# Side-chain requirements of a minibinder against a HIT family hydrolase

A site that mixes exposed hydrocarbon with charged groups poses a double problem: a binder must shield the nonpolar side chains from water while leaving the polar ones solvated or paired. The site considered here, on a HIT family hydrolase from Alphaproteobacteria, spreads both kinds of residue over helices and loops.

Target sequence, which may be one domain of the protein: MTYDPTNIFAKILKGELPCHKVYEDDTALVMLDIFPQSKGHTLVIPKAPSRNLLDADPAALSAVMPLVQRVAKALQTVTKADGIRLAQFNEAPAGQTVFHLHFHLIPAYEGTAFGAHASGRADDAELAQLAKDLAAVL

Starting minibinder, 79 residues: GEEEDKIAKKLIKKLIKLVKSGEATPFQAVLKLDVDEARIAVDYLTRKGLVDYSPYPGFEPLELFYALYEYLKKVKKNQ

Every statement about binding rests on a predicted interface, so structures and outcomes alike are computed, not measured. Each mutant is made from, and compared with, the parent sequence, meaning the best design up to that point. All mutations are in the binder.

## 1. A38L

With A38L, predicted binding is much stronger. A38, in binder helix 3, makes no consistent contact with the target, whereas leucine reaches the ring of target F35. The longer side chain probably buries nonpolar surface that a methyl group leaves uncovered. This mutant becomes the parent sequence.

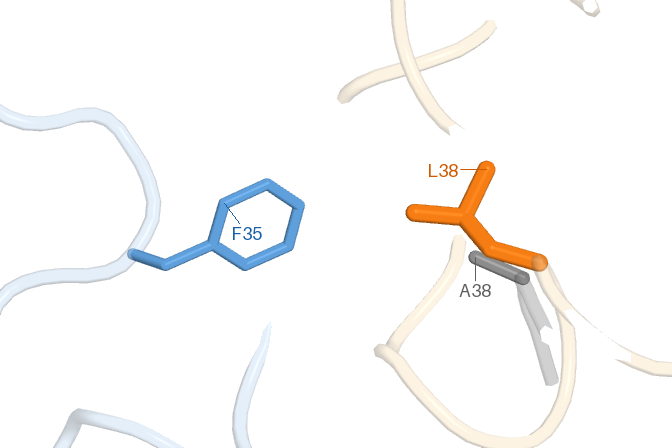
A38L beside target F35, with the old side chain in gray, the new one in orange and the target in blue. These views use one predicted model apiece and draw its polar contacts as dashes; the text follows the consensus of the predictions, so the two can differ.

## 2. F65Q

F65Q is expected to reduce affinity sharply. F65, in binder helix 4, lies against target I34 and F35, and with glutamine there the binder cannot be placed reliably. A polar amide is presumably a poor substitute for an aromatic ring between two hydrophobic side chains. F65 stays.

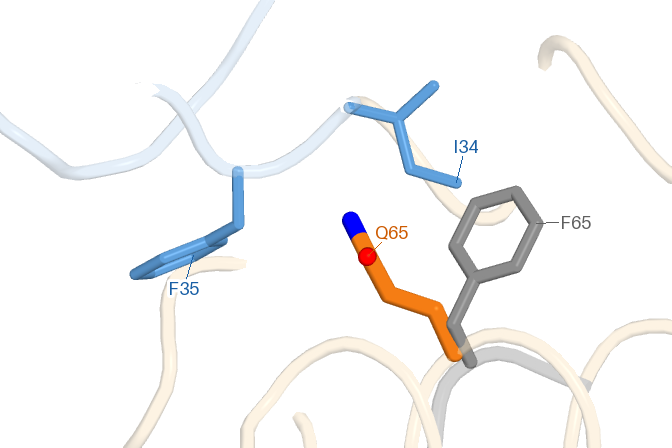
F65Q with target I34 and F35.

## 3. Y66W

Predicted binding is much weaker for Y66W, and the mutation is discarded. From binder helix 4, Y66 contacts target I8, I12, L17 and P18 and forms a hydrogen bond to the P18 backbone. The mutant has no dependable binding geometry. Tryptophan is bulkier and lacks the hydroxyl, so poor fit, loss of the hydrogen bond or both may be responsible.

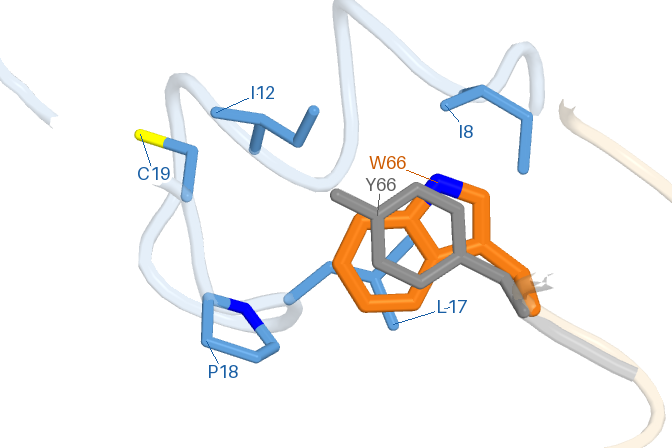
Y66W, superposed on the earlier design's pose, with target I8, I12, L17, P18 and C19.

## 4. F59D

F59D weakens predicted binding and is not kept. F59 sits in a binder loop and only grazes target T97, while aspartate makes no persistent contact. So small a change in contacts does not explain the result.

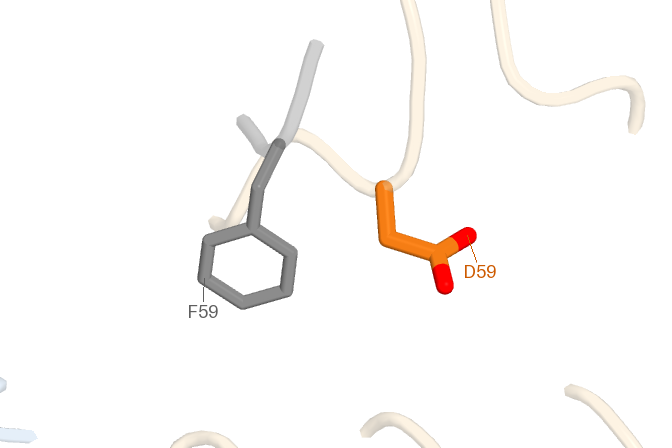
F59D, with no target residue near enough to be drawn.

## 5. L31A+L33Y+V35L

The combination L31A+L33Y+V35L is expected to reduce affinity. In binder helix 2, L31 touches target I34 and D124; alanine keeps D124 and adds a backbone hydrogen bond to target R121, but gives up I34. Binder loop residue 33 skims target R121 as either leucine or tyrosine. In helix 3, L35 retains valine's contact with target F35 and adds target A118.

Binder Q28 also loses its packing and hydrogen bond with target D124. The losses plausibly outweigh the gains, although no single mutation can be blamed. The parent sequence stands.

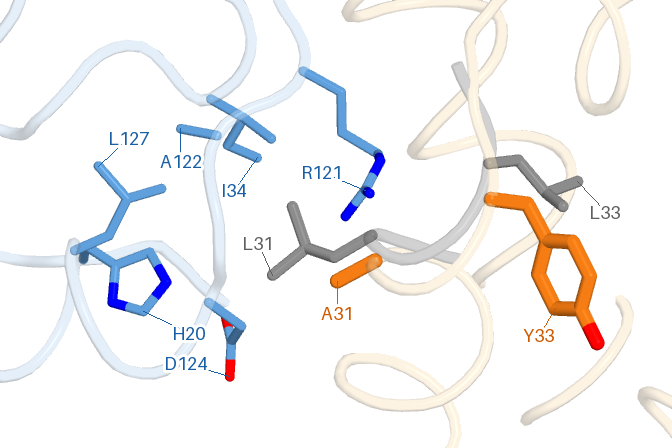
L31A+L33Y with target H20, I34, R121, A122, D124 and L127.

## 6. K32L

K32L leaves predicted binding essentially unchanged. Lysine and leucine at this helix 2 position both make a backbone hydrogen bond to target R121, and a main-chain interaction may depend little on the side chain attached. The parent sequence keeps K32.

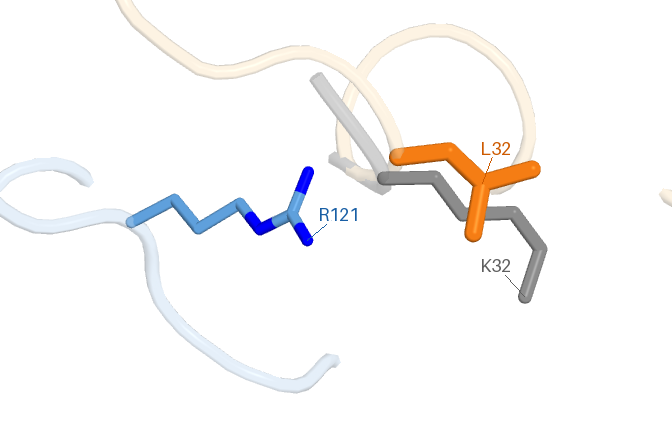
K32L beside target R121.

## 7. L31V

For L31V, predicted binding is far weaker. Leucine spans target I34 and D124, but the valine mutant yields no trustworthy complex. Valine is also hydrophobic, which suggests that its shorter reach matters, or its branching at the β carbon, which helices accommodate less readily. The mutation is dropped.

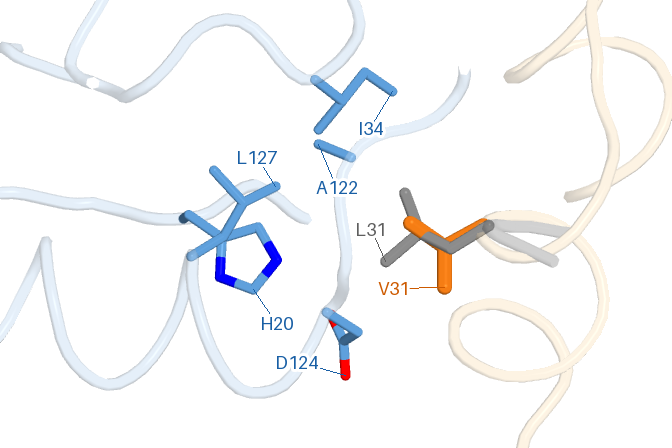
L31V with target H20, I34, A122, D124 and L127.

## 8. L31M

L31M is expected to enhance affinity. Methionine preserves the contacts with target I34 and D124 and adds one with target A122, although binder Q28 loses its hydrogen bond to D124. A longer, flexible, unbranched chain seems to follow this part of the surface better than leucine does. M31 joins L38 in the parent sequence.

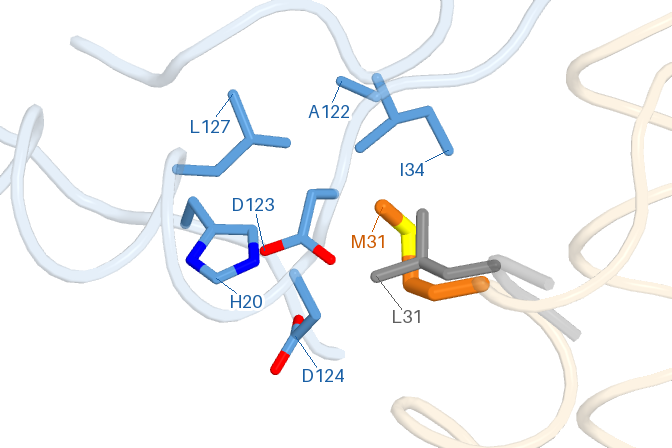
L31M with target H20, I34, A122, D123, D124 and L127.

## 9. D34E

Predicted binding is about the same with D34E. Binder loop residue D34 rests against target R121, and the longer glutamate adds a salt bridge to it. Elsewhere, binder E70 gains contact with target L17 while binder F27 loses target C19. The ion pair brings no evident net benefit, perhaps because pairing the charges costs them some hydration. D34 is retained.

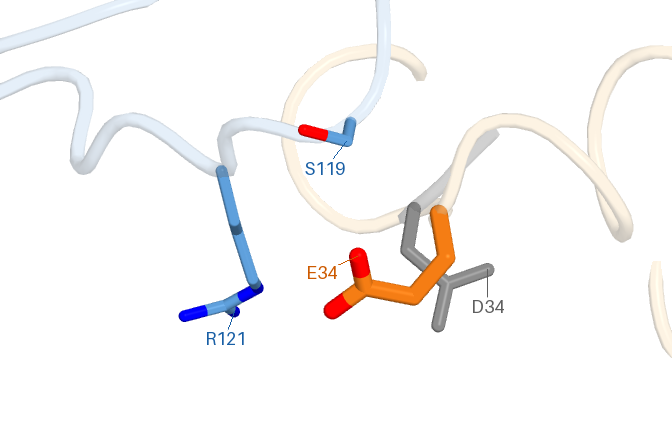
D34E with target S119 and R121.

## 10. F59D

F59D, now made in the parent sequence carrying M31, again gives weaker predicted binding. The marginal contact with target T97 disappears, and binder M31 gains a backbone hydrogen bond to target R121. These contacts still offer no clear cause; an effect on the binder's own loop is possible but unproven. F59 remains.

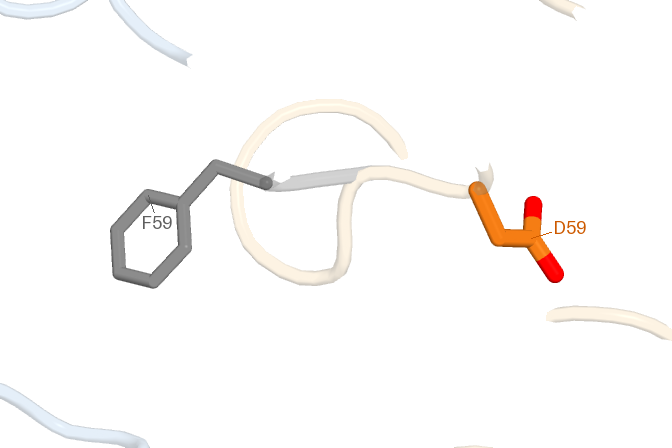
F59D, with the old binder superposed on the new pose and no target residue close enough to show.

## 11. F27V+P57F+F59S

A large drop in affinity is expected for F27V+P57F+F59S. In the parent sequence, F27 of helix 2 covers target P18, C19 and H20. In the binder loop, P57 has no stable target contact and F59 merely brushes target T97. The mutant's position on the target is uncertain. Removal of the F27 ring is the likeliest cause, given what it covers, but that mutation is not tested alone. None of the three is carried forward.

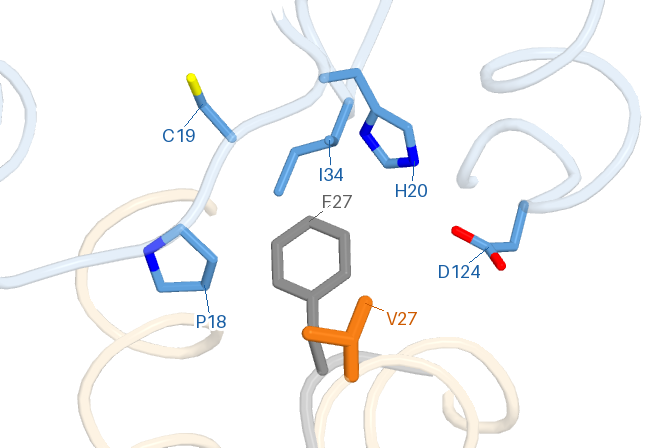
F27V with target P18, C19, H20, I34 and D124.

## 12. P61F

P61F makes predicted binding much weaker and is rejected. Proline, at the start of binder helix 4, contacts target F35, and so does phenylalanine, so the contacts do not account for the loss. Proline may help to set the local backbone, or the larger ring may be hard to accommodate.

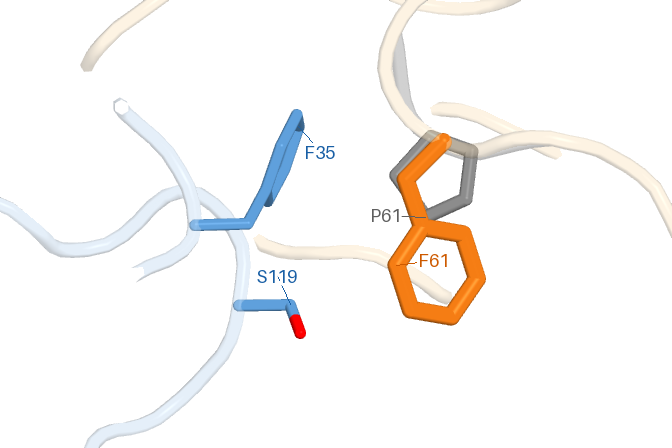
P61F with target F35 and S119.

## 13. Y69A

Y69A is expected to reduce affinity greatly. Y69 extends from binder helix 4 onto target L17 and P18, and the alanine mutant has no reliably modelled binding mode. A methyl group probably cannot replace the broad face that tyrosine offers these nonpolar loop residues. Y69 is kept.

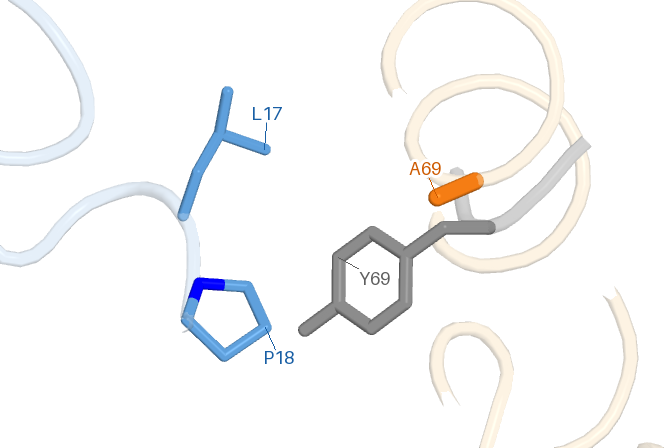
Y69A with target L17 and P18.

## 14. D34K

With D34K, predicted binding is weaker. Aspartate sits against target R121, whereas lysine makes only glancing contact with target S119 and R121. Binder M31 gains a backbone hydrogen bond to R121, evidently without compensating. Since glutamate is tolerated here, repulsion between lysine and the target arginine is a reasonable explanation. The parent sequence is unchanged.

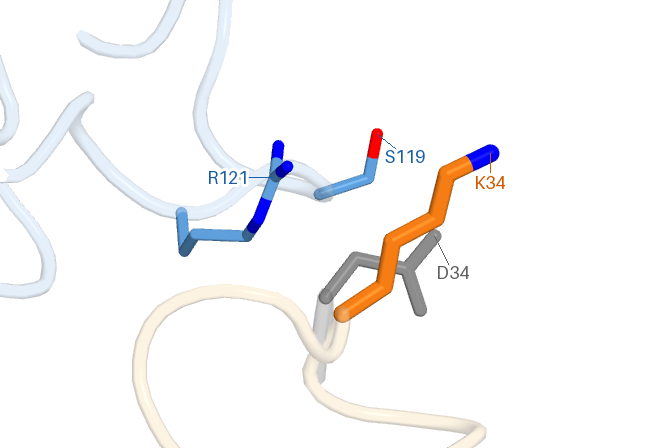
D34K with target S119 and R121.

## 15. V35G

V35G lowers the expected affinity and is not adopted. V35 in binder helix 3 touches target F35, a contact that glycine loses, although binder L33 gains a backbone hydrogen bond to target R121. Glycine probably leaves part of the target ring uncovered and may also loosen the helix.

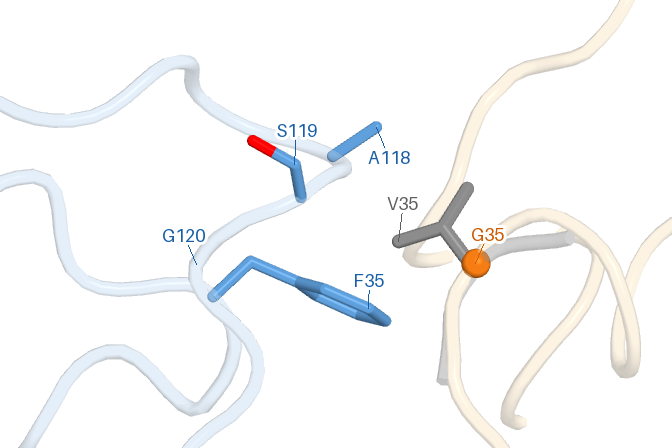
V35G with target F35, A118, S119 and G120.

## 16. D43S+P55K+E70L

Predicted binding is stronger for D43S+P55K+E70L. Binder positions 43, in helix 3, and 55, in a loop, make no lasting target contact before or after mutation. In helix 4, E70 hardly reaches target L17, whereas L70 settles against it. Nearby, binder L62 gains target I8 and loses target F35, and binder Y66 gains packing against target P18.

Replacing a carboxylate with hydrocarbon beside a target leucine is the most direct explanation, but the contribution of E70L cannot be separated from the others. All three mutations enter the parent sequence.

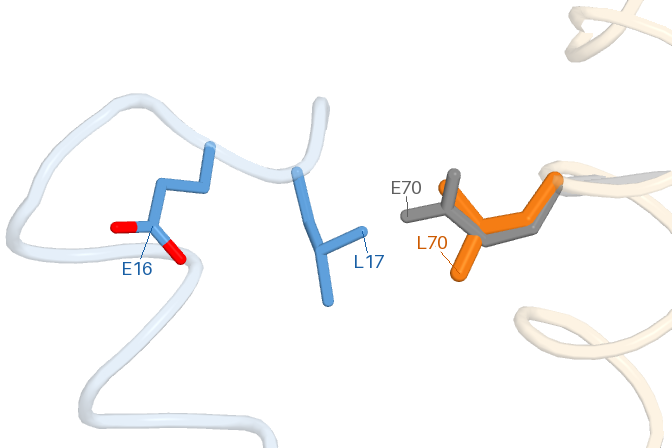
E70L with target E16 and L17.

## 17. M31I

M31I is expected to reduce affinity. Isoleucine holds on to target I34 and D124 but lacks methionine's contact with target A122. Binder F27 also loses target C19, while binder E60 gains a hydrogen bond to target T97. Together with the leucine and valine results, this suggests that position 31 benefits from length without β branching. M31 stays.

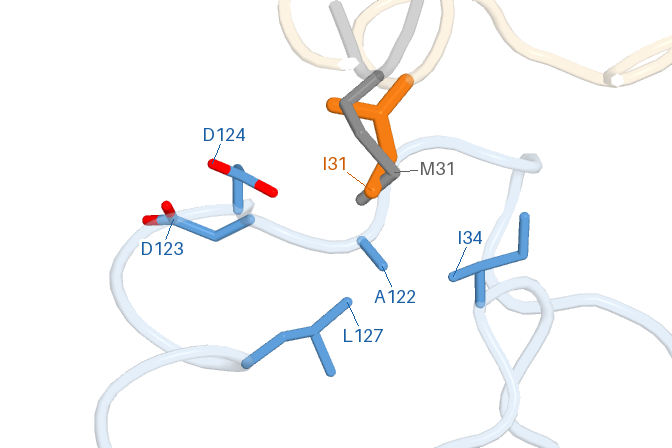
M31I with target I34, A122, D123 and D124.

## 18. P61V+F65M+Y69L

For P61V+F65M+Y69L, predicted binding is far weaker. All three positions lie in binder helix 4, where P61 meets target F35 and A118, F65 meets target I34 and F35, and Y69 meets target L17 and P18. No convincing arrangement emerges for the mutant complex. Every replacement is nonpolar, so hydrophobicity alone appears insufficient along this helix, although the individual effects are unresolved. The mutant is set aside.

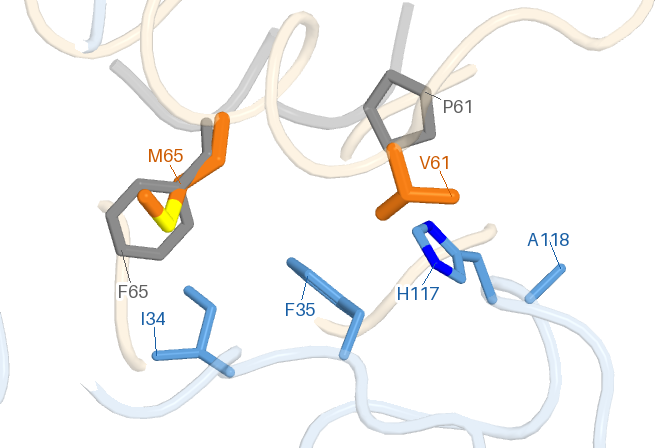
P61V+F65M with target I34, F35, H117 and A118.

## The final design and what the target favors

The best design is mutant 16, which carries L31M+A38L+D43S+P55K+E70L relative to the start. Its predicted binding is much stronger than that of the starting minibinder, and its interface is modelled with confidence.

Final sequence: GEEEDKIAKKLIKKLIKLVKSGEATPFQAVMKLDVDELRIAVSYLTRKGLVDYSKYPGFEPLELFYALYLYLKKVKKNQ

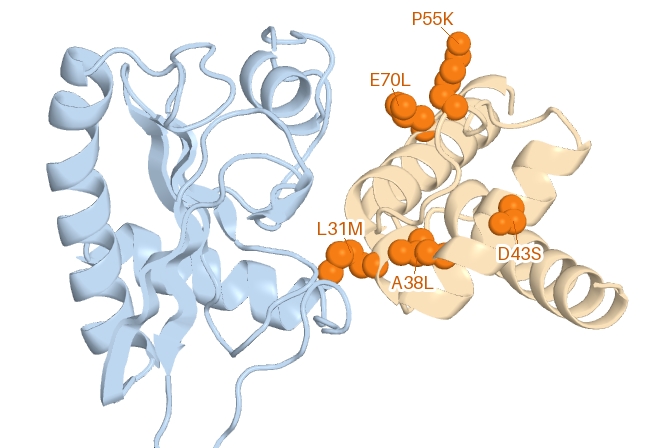
The whole final complex, with the target in pale blue, the binder in pale orange and the side chains that differ from the start as orange spheres.

The predictions favor close nonpolar coverage of two target patches. Around target I34 and F35, they favor leucine at binder position 38, valine at 35, proline at 61 and phenylalanine at 65. Along target I8, I12 and the loop from L17 to H20, they favor tyrosines at binder positions 66 and 69. Binder F27 and L70 also cover this second patch, although the evidence for each comes from combined mutations. Binder L62 links the two patches in the model but is untested.

Near target R121 to D124, the preferred residue at binder position 31 is the long, unbranched methionine. Binder position 34 accepts either acidic residue, with no predicted advantage from an added salt bridge, and position 32, which bonds through the backbone, tolerates leucine as well as lysine.

The predictions disfavor a polar amide at binder position 65, truncation at 35 or 69, β branching at 31, lysine at 34 and, for unclear reasons, aspartate at 59. Extra bulk is favored where it reaches uncovered hydrophobic surface, as at 38, but not where a larger ring replaces the already engaged P61 or Y66.